Engineer: A tyrosine on one of the target's helices has several binder side chains gathered around it. The target is the HTH-type transcriptional repressor KstR2 from Pelotomaculum, and the binder is a nanobody, numbered sequentially rather than by an antibody scheme.

Target: MPLDTEKNMNQSTLSLNKRDEIIRVAAKLFRSLGYIETSMKDIADRVNILKGSLYYHFSSKEELLNEVVNEGIDRLLVLAQQVYKQYEQSPRERLKHLVEIHILHLTRNNENLVIATNQIDKLSLEHRENYIYKRNLYEKLLRETLEEGIRVDEFSPVDIKLTVFAILGTCNWIIQWYKYDGPYSAEHIADYFSNLICDRMLANKR

Starting nanobody: QVQLQESGGGLVQPGGSLRLSCAASGTLRSISLLGWYRQAPGKERELVASIFGESLTNYAESVEGRFTISRDNVKNTLYLQMNSLKPEDTAMYYCRDMDRLSWGQGTQVTVSS

This is the structural model for those sequences.
Amino acid sequence: MPLDTEKNMNQSTLSLNKRDEIIRVAAKLFRSLGYIETSMKDIADRVNILKGSLYYHFSSKEELLNEVVNEGIDRLLVLAQQVYKQYEQSPRERLKHLVEIHILHLTRNNENLVIATNQIDKLSLEHRENYIYKRNLYEKLLRETLEEGIRVDEFSPVDIKLTVFAILGTCNWIIQWYKYDGPYSAEHIADYFSNLICDRMLANKR
Amino acid sequence: QVQLQESGGGLVQPGGSLRLSCAASGTLRSISLLGWYRQAPGKERELVASIFGESLTNYAESVEGRFTISRDNVKNTLYLQMNSLKPEDTAMYYCRDMDRLSWGQGTQVTVSS
Repeated sequence: MPLDTEKNMNQSTLSLNKRDEIIRVAAKLFRSLGYIETSMKDIADRVNILKGSLYYHFSSKEELLNEVVNEGIDRLLVLAQQVYKQYEQSPRERLKHLVEIHILHLTRNNENLVIATNQIDKLSLEHRENYIYKRNLYEKLLRETLEEGIRVDEFSPVDIKLTVFAILGTCNWIIQWYKYDGPYSAEHIADYFSNLICDRMLANKR
Repeated sequence: QVQLQESGGGLVQPGGSLRLSCAASGTLRSISLLGWYRQAPGKERELVASIFGESLTNYAESVEGRFTISRDNVKNTLYLQMNSLKPEDTAMYYCRDMDRLSWGQGTQVTVSS
């Protein structure tokens, strides 16, 4: 077999890896420099390609922003689905793990969710509506878990909408103060917050 | 570039069933969020069902319990199983790649007594 066959497979793999690299680099630059302040040339330079080659992969900066924000929410949705499968029979355990994966996702270099929070108004109307729809799917998983937990007496009766907002607000505020080299590990924060929410705030005790 | 083609529409009596198919010309697995929309005469296109990944589904209230969305990434096909059909379900049905915001051509479903 000539090297050309293996080279062709490797070239196809490298093309897919290049696209993912561009999205990853764009997320870091959007986070560190700002979306408006980052140019397509800045991104092309960081990944060591010509600006024209970058446009082969993405037709605009806005398309690239859309890919960055979807990568974040899609990854969160995948993790949430895995929690649903694993903890199908216990809404309390499911909610604990939903909180845990949310916090771990936020703390592990998650430029994508920070960018989505701060730059959603820079998306086209249709891209923004799609992102919001995916966010609503994630919120629905939280709402359904609370509803089931109340129905089976694992949680105290609460206002579902306000409780989802409280959970998300509590978790998302970590973006403002968490430091990788700070005194709290991501795992400790995840454990503390999941227990606070599920065992202290929502526990079905009198 | 994935192109979408719907099939399976037709005329059916109230209470009947149909299964719509949406064949993708490329790899369906690369699309995270897929949906079925419908448009009745004189109305706006509305989302009927969506599926994220393999199993995270969402339905319009008007069809919940009667319709089931599913995907087969091996056959590159999205499905909509429609049971207990009502005259109100009469519409042109479209599948959509919601990640890329692209549409199929549509298939007509008519439910008449």

Analyst: That is the target's Tyr133, met by the binder's Leu33, Leu47, Ser50, Asn58 and Met98. Nothing here is measured in a lab, as every structure and outcome comes from computation.

Engineer: Would the binder swap F52W help or hurt the interaction?

Analyst: Hurt, by prediction. Phe52 in CDR2 lies against the target's Asp74, Leu77, Val78 and Gln81. Tryptophan adds a hydrogen bond to Asp74 but loses Gln81, including a backbone hydrogen bond. The binder's Leu56 also leaves Gln81, while Ser55 bonds to it. The larger ring may unsettle the loop, so the parent sequence stays.

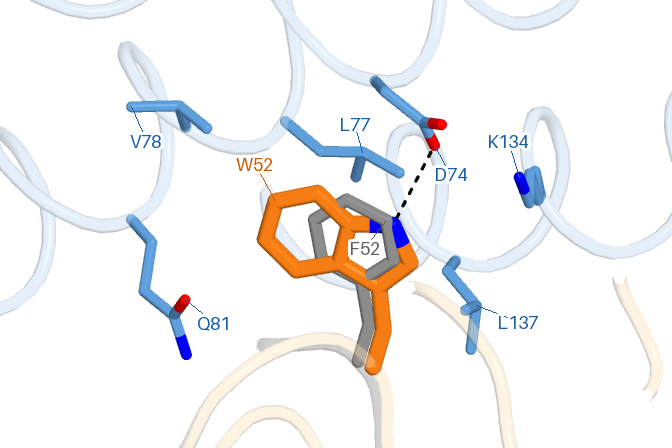
F52W near the target's Asp74, Leu77, Val78 and Gln81, with the old side chain gray, the new one orange and target residues blue. Only one of the repeated predictions is pictured each time, with dashes for its possible hydrogen bonds; the description keeps to bonds found in a majority of the models.

Engineer: After E54D+R96Y, does the binder attach better?

Analyst: Yes, it is predicted to attach better. Glu54 in CDR2 only grazes the target's Gln81, whereas the shorter aspartate forms a salt bridge with its Lys85. In CDR3, tyrosine gives up Arg96's salt bridge to the target's Glu126 and finds no lasting partner. Asp54 is the likelier contributor, though the swaps arrive together. Both enter the parent sequence.

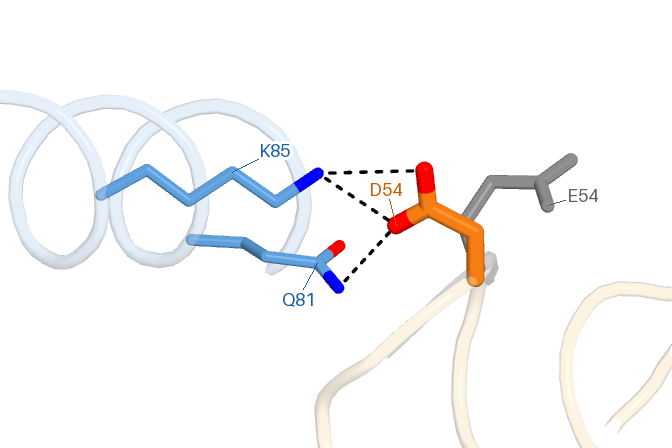
E54D with the target's Gln81 and Lys85.

Engineer: Suppose someone swaps in I31T. Is that an upgrade?

Analyst: Yes, a predicted upgrade, and it is carried forward. Ile31 in CDR1 has no stable contact, and threonine merely brushes the target's Val78. A smaller, more polar residue may suit this edge, but the contacts explain little.

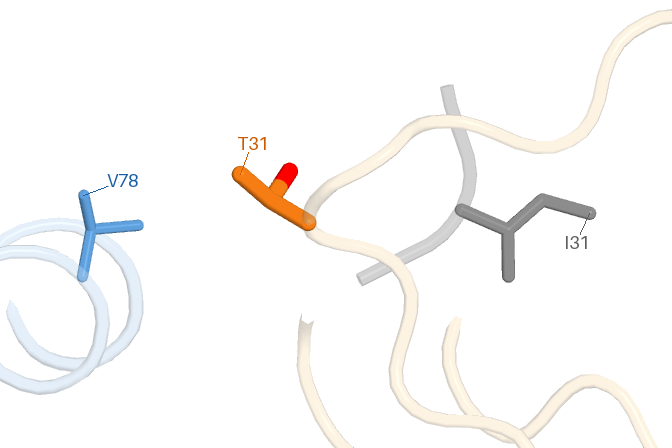
I31T near the target's Val78, with the old binder laid onto the new pose.

Engineer: Would D99M+L101Y help or hurt?

Analyst: Hurt badly, in the prediction. In the parent's CDR3, Asp99 pairs with the target's Lys134, despite sitting near its acidic Asp74, and Leu101 rests on its Glu126 and His127. The mutant has no reliable docked arrangement, so its contacts can't be read. Lost charge pairing or added bulk could be responsible, and neither swap is kept.

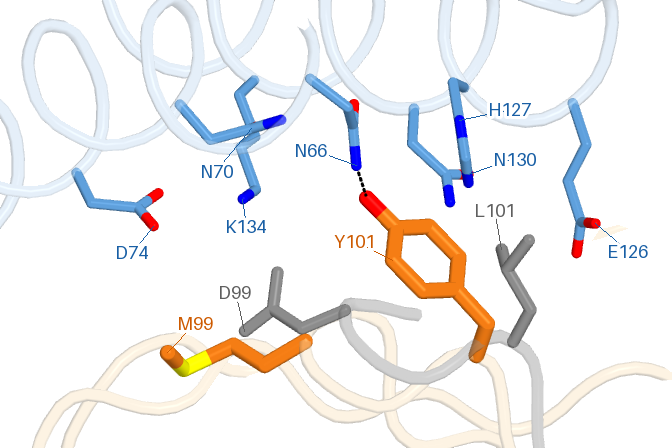
D99M+L101Y with the target's Asp74, Glu126, His127 and Lys134.

Engineer: Does the binder hold on better with S55V+Y96R?

Analyst: Yes, a better hold is expected. Ser55 in CDR2 hydrogen-bonds to the target's Gln81, while valine packs against Gln81, Tyr84 and Lys85, whose ring and carbon chains suit a small nonpolar group. Arg96 restores the salt bridge to the target's Glu126. The binder's backbone bond to Gln81 moves from Phe52 to Asp54, and Leu56 leaves the target's Leu141. Either swap could carry the gain, and both join the parent sequence.

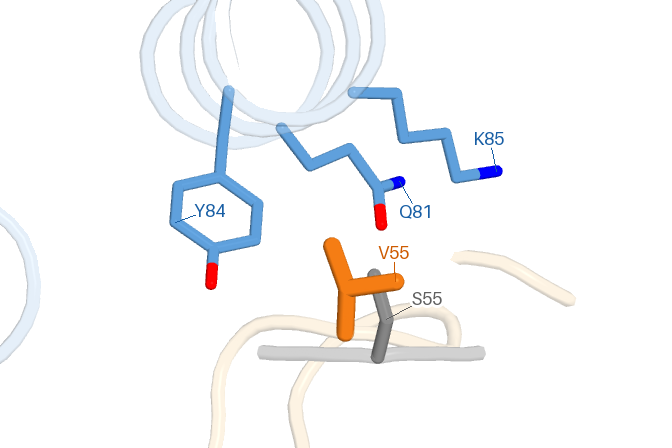
S55V with the target's Gln81, Tyr84 and Lys85.

Engineer: Would D54R+L56F be an upgrade?

Analyst: No, a large computed downgrade, so the parent stands. Arg54 keeps the backbone bond to the target's Gln81 but loses the salt bridge to Lys85, as expected of a positive residue. Phe56, also in CDR2, extends leucine's packing on the target's Leu77 and Gln81 to Ala80, Leu137 and Leu141. Meanwhile the binder's Met98 comes off the target's Tyr133. The charge reversal is a plausible cause, but the ring may also shift the fit.

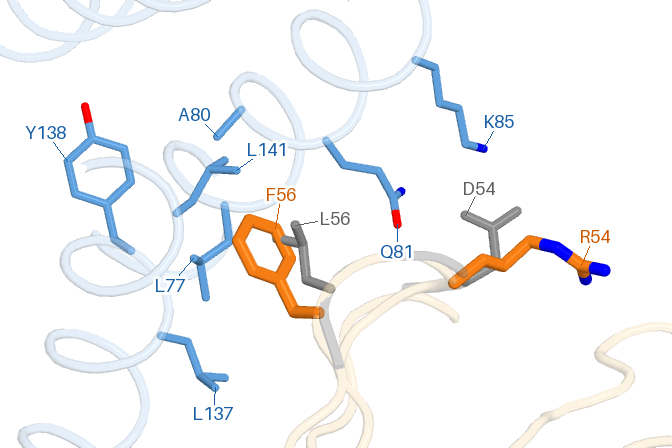
D54R+L56F with the target's Leu77, Ala80, Gln81, Lys85, Leu137 and Leu141.

Engineer: Does L56P+L101D help or hurt?

Analyst: It is predicted to hurt, and is dropped. Proline loses Leu56's hold on the target's Leu77 and Gln81, and nearby Asp54 loses its bonds to Gln81 and Lys85, perhaps because proline constrains the loop. Unlike leucine, Asp101 misses the target's His127 and puts negative charge beside its Glu126. Either could be costly.

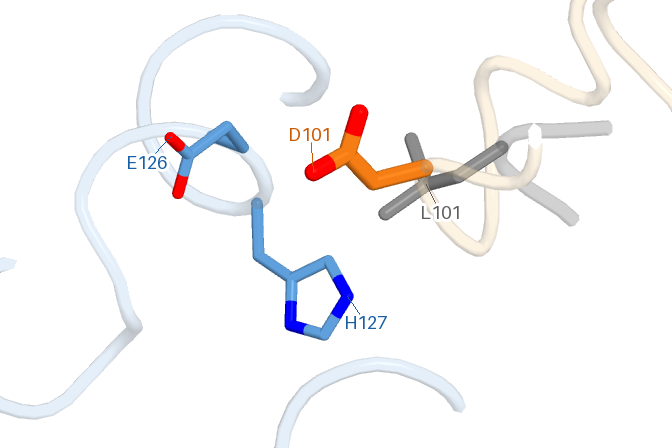
L101D with the target's Glu126 and His127.

Engineer: After F52L+G53Q, does it attach better?

Analyst: No, the predicted attachment is about as before. Of Phe52's target partners, Asp74, Leu77 and Val78, leucine keeps only Leu77. Next door, Gly53 skims the target's Gln81, while glutamine skims Asp74 and Val78. The binder's Asp54 loses its bonds, but Ser32 and Asn58 gain hydrogen bonds to the target's Asp74 and Lys140, respectively. These may cancel out, and the parent is retained.

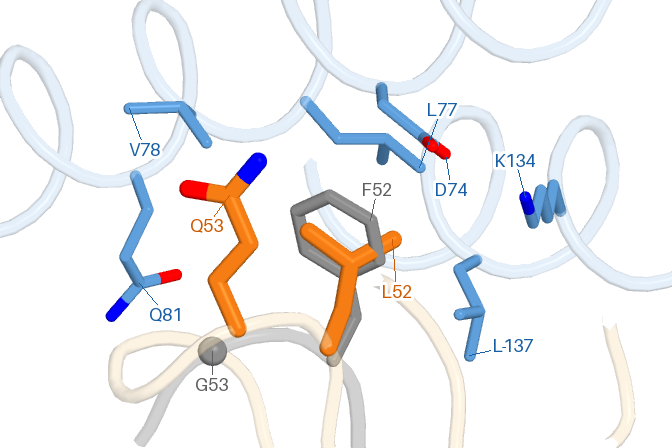
F52L+G53Q with the target's Asp74, Leu77, Val78 and Gln81.

Engineer: Suppose R29D+L101Q goes in. An upgrade?

Analyst: No, more of a wash in the prediction. Arg29 in CDR1 sits near the target's like-charged Arg19, and aspartate removes that pairing without making a contact. Gln101 still rests on the target's Glu126 and trades leucine's packing on His127 for a hydrogen bond. A neutral polar residue seems tolerable there, but neither swap is adopted.

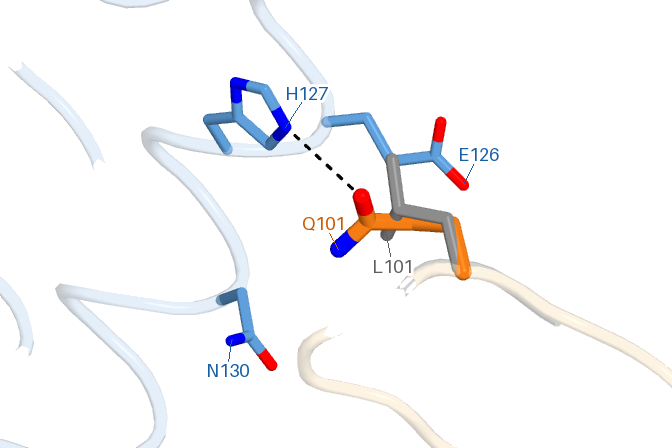
L101Q with the target's Glu126, His127 and Asn130.

Engineer: Would T57D+M98L help or hurt?

Analyst: Hurt, as modelled, so the parent is unchanged. Asp57 in CDR2 keeps threonine's backbone bond to the target's Lys140 and adds a salt bridge. Leu98 in CDR3 stays on the target's Tyr133, as methionine does, and adds packing and a backbone bond to Asn130. The binder's Asp99 loses its hydrogen bond to Asn130, and Thr31 slips off the target's Val78, but the contacts don't clearly explain the decline.

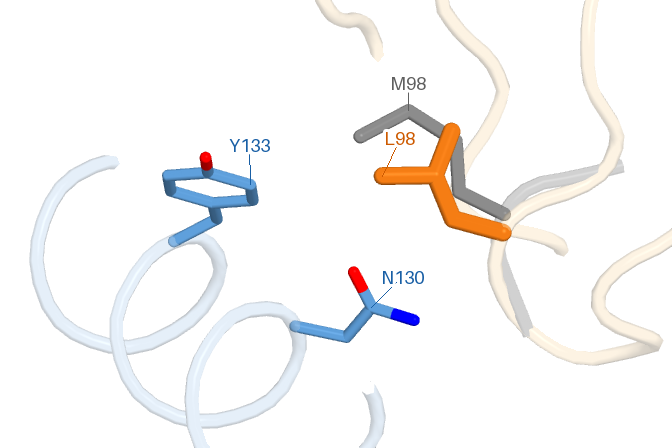
M98L with the target's Asn130 and Tyr133.

Engineer: Does T31W+F52L make it attach better?

Analyst: No, it is expected to attach far less well, and is set aside. Trp31 touches the target's Val78, as threonine does in this parent, and Leu52 again keeps only Leu77. The binder's Val55 leaves the target's Tyr84, and Thr57 loses its backbone bond to Lys140. Since F52L is tolerated alongside G53Q, suspicion falls on tryptophan's bulk, though Gln53 may compensate in that other mutant.

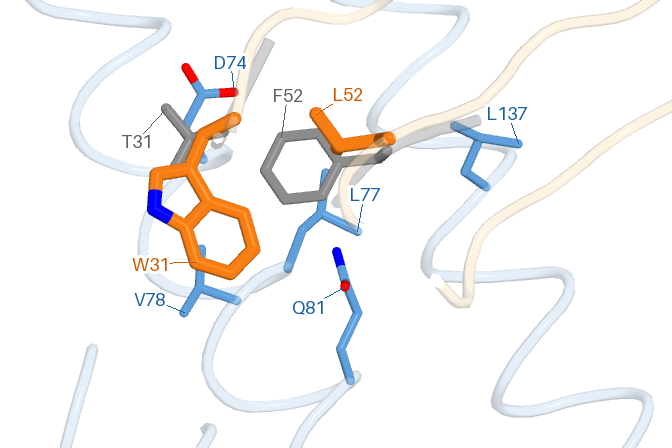
T31W+F52L with the target's Asp74, Leu77 and Val78.

Engineer: Is L28I an upgrade?

Analyst: No, a predicted wash. Neither side chain at this CDR1 position makes steady contact with the target, which probably explains it. Leu28 stays.

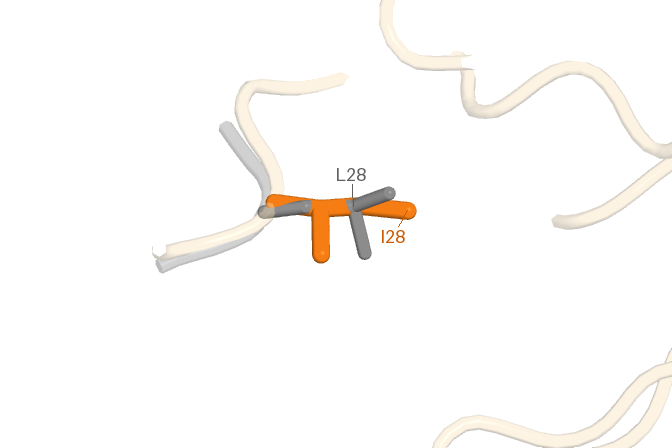
L28I, with no target residue close enough to draw.

Engineer: Would S30R+S50G help or hurt?

Analyst: Help, by prediction, and both enter the parent sequence. Neither serine nor arginine at CDR1 position 30 engages the target. Ser50 in CDR2 packs on and hydrogen-bonds to the target's Tyr133, whereas glycine bonds to it through the backbone. The binder's Asn58 also switches to a backbone bond with Tyr133, and Val55 gains one to the target's Gln81, although Met98 leaves Tyr133 and Thr31 leaves Val78. Removing the side chain may let the tyrosine settle closer, but an indirect effect of Arg30 remains possible.

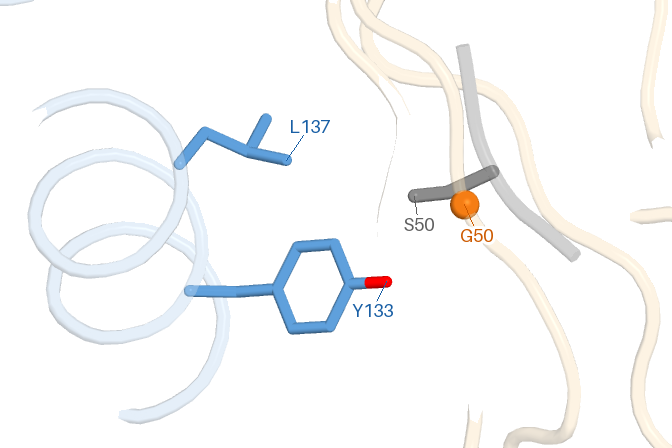
S50G with the target's Tyr133 and Leu137.

Engineer: After D99G, does the binder attach better?

Analyst: No, less well in the prediction, so Asp99 stays. Glycine removes the like-charge pairing with the target's Asp74, but also the salt bridge to its Lys134, and the binder's Phe52 now touches that lysine. This lone swap suggests the bridge is worth more than the repulsion costs, though added loop flexibility may contribute.

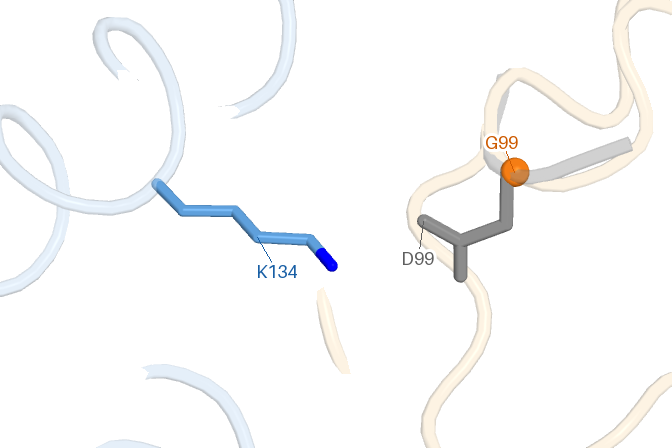
D99G with the target's Lys134.

Engineer: Suppose someone swaps in G50A+F52M. An upgrade?

Analyst: No, a computed downgrade, and it is not kept. Ala50 packs on the target's Tyr133 in place of glycine's backbone bond, and the binder's Asn58 and Val55 lose their backbone bonds to Tyr133 and Gln81, respectively. Met52 keeps the target's Asp74 and Leu77 but trades Val78 for Lys134. Even a methyl group may crowd the tyrosine, though losing the phenyl ring could matter too.

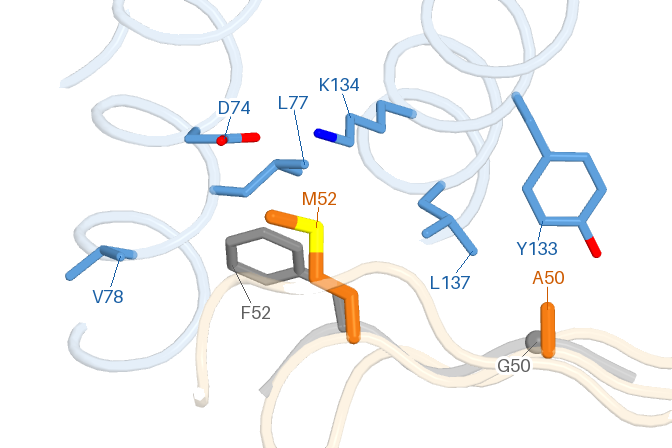
G50A+F52M with the target's Asp74, Leu77, Val78, Tyr133 and Lys134.

Engineer: Which design comes out best overall?

Analyst: The one carrying S30R+I31T+S50G+E54D+S55V, with Arg96 back as it starts. It is predicted to bind far better than the starting nanobody, with a confidently modelled interface.

Its sequence: QVQLQESGGGLVQPGGSLRLSCAASGTLRRTSLLGWYRQAPGKERELVAGIFGDVLTNYAESVEGRFTISRDNVKNTLYLQMNSLKPEDTAMYYCRDMDRLSWGQGTQVTVSS

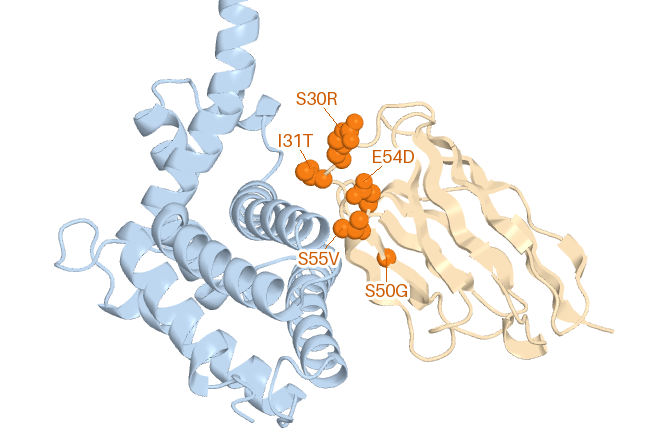
The final complex, with the target pale blue, the binder pale orange and side chains that differ from the start as orange spheres.

Engineer: What does this target want from a binder?

Analyst: The predictions favor Leu33 and Leu47 around the target's Tyr133, with glycine at binder position 50 leaving room for backbone hydrogen bonds. Along the target's Asp74 to Lys85 stretch, they favor Phe52's ring, nonpolar Val55 and Leu56, and a small residue at position 31. The binder's Thr57 and Asn58 meet the target's Lys140, and Met98 meets its Asn130. The favored charges pair the binder's Asp54, Arg96 and Asp99 with the target's Lys85, Glu126 and Lys134, respectively.

The clearest things to avoid in the binder are tryptophan at 52 and losing the acid at 99. Bulk at 31, a side chain at 50, positive charge at 54, proline at 56 and an acid at 101 also look unfavorable, though that evidence comes from paired swaps.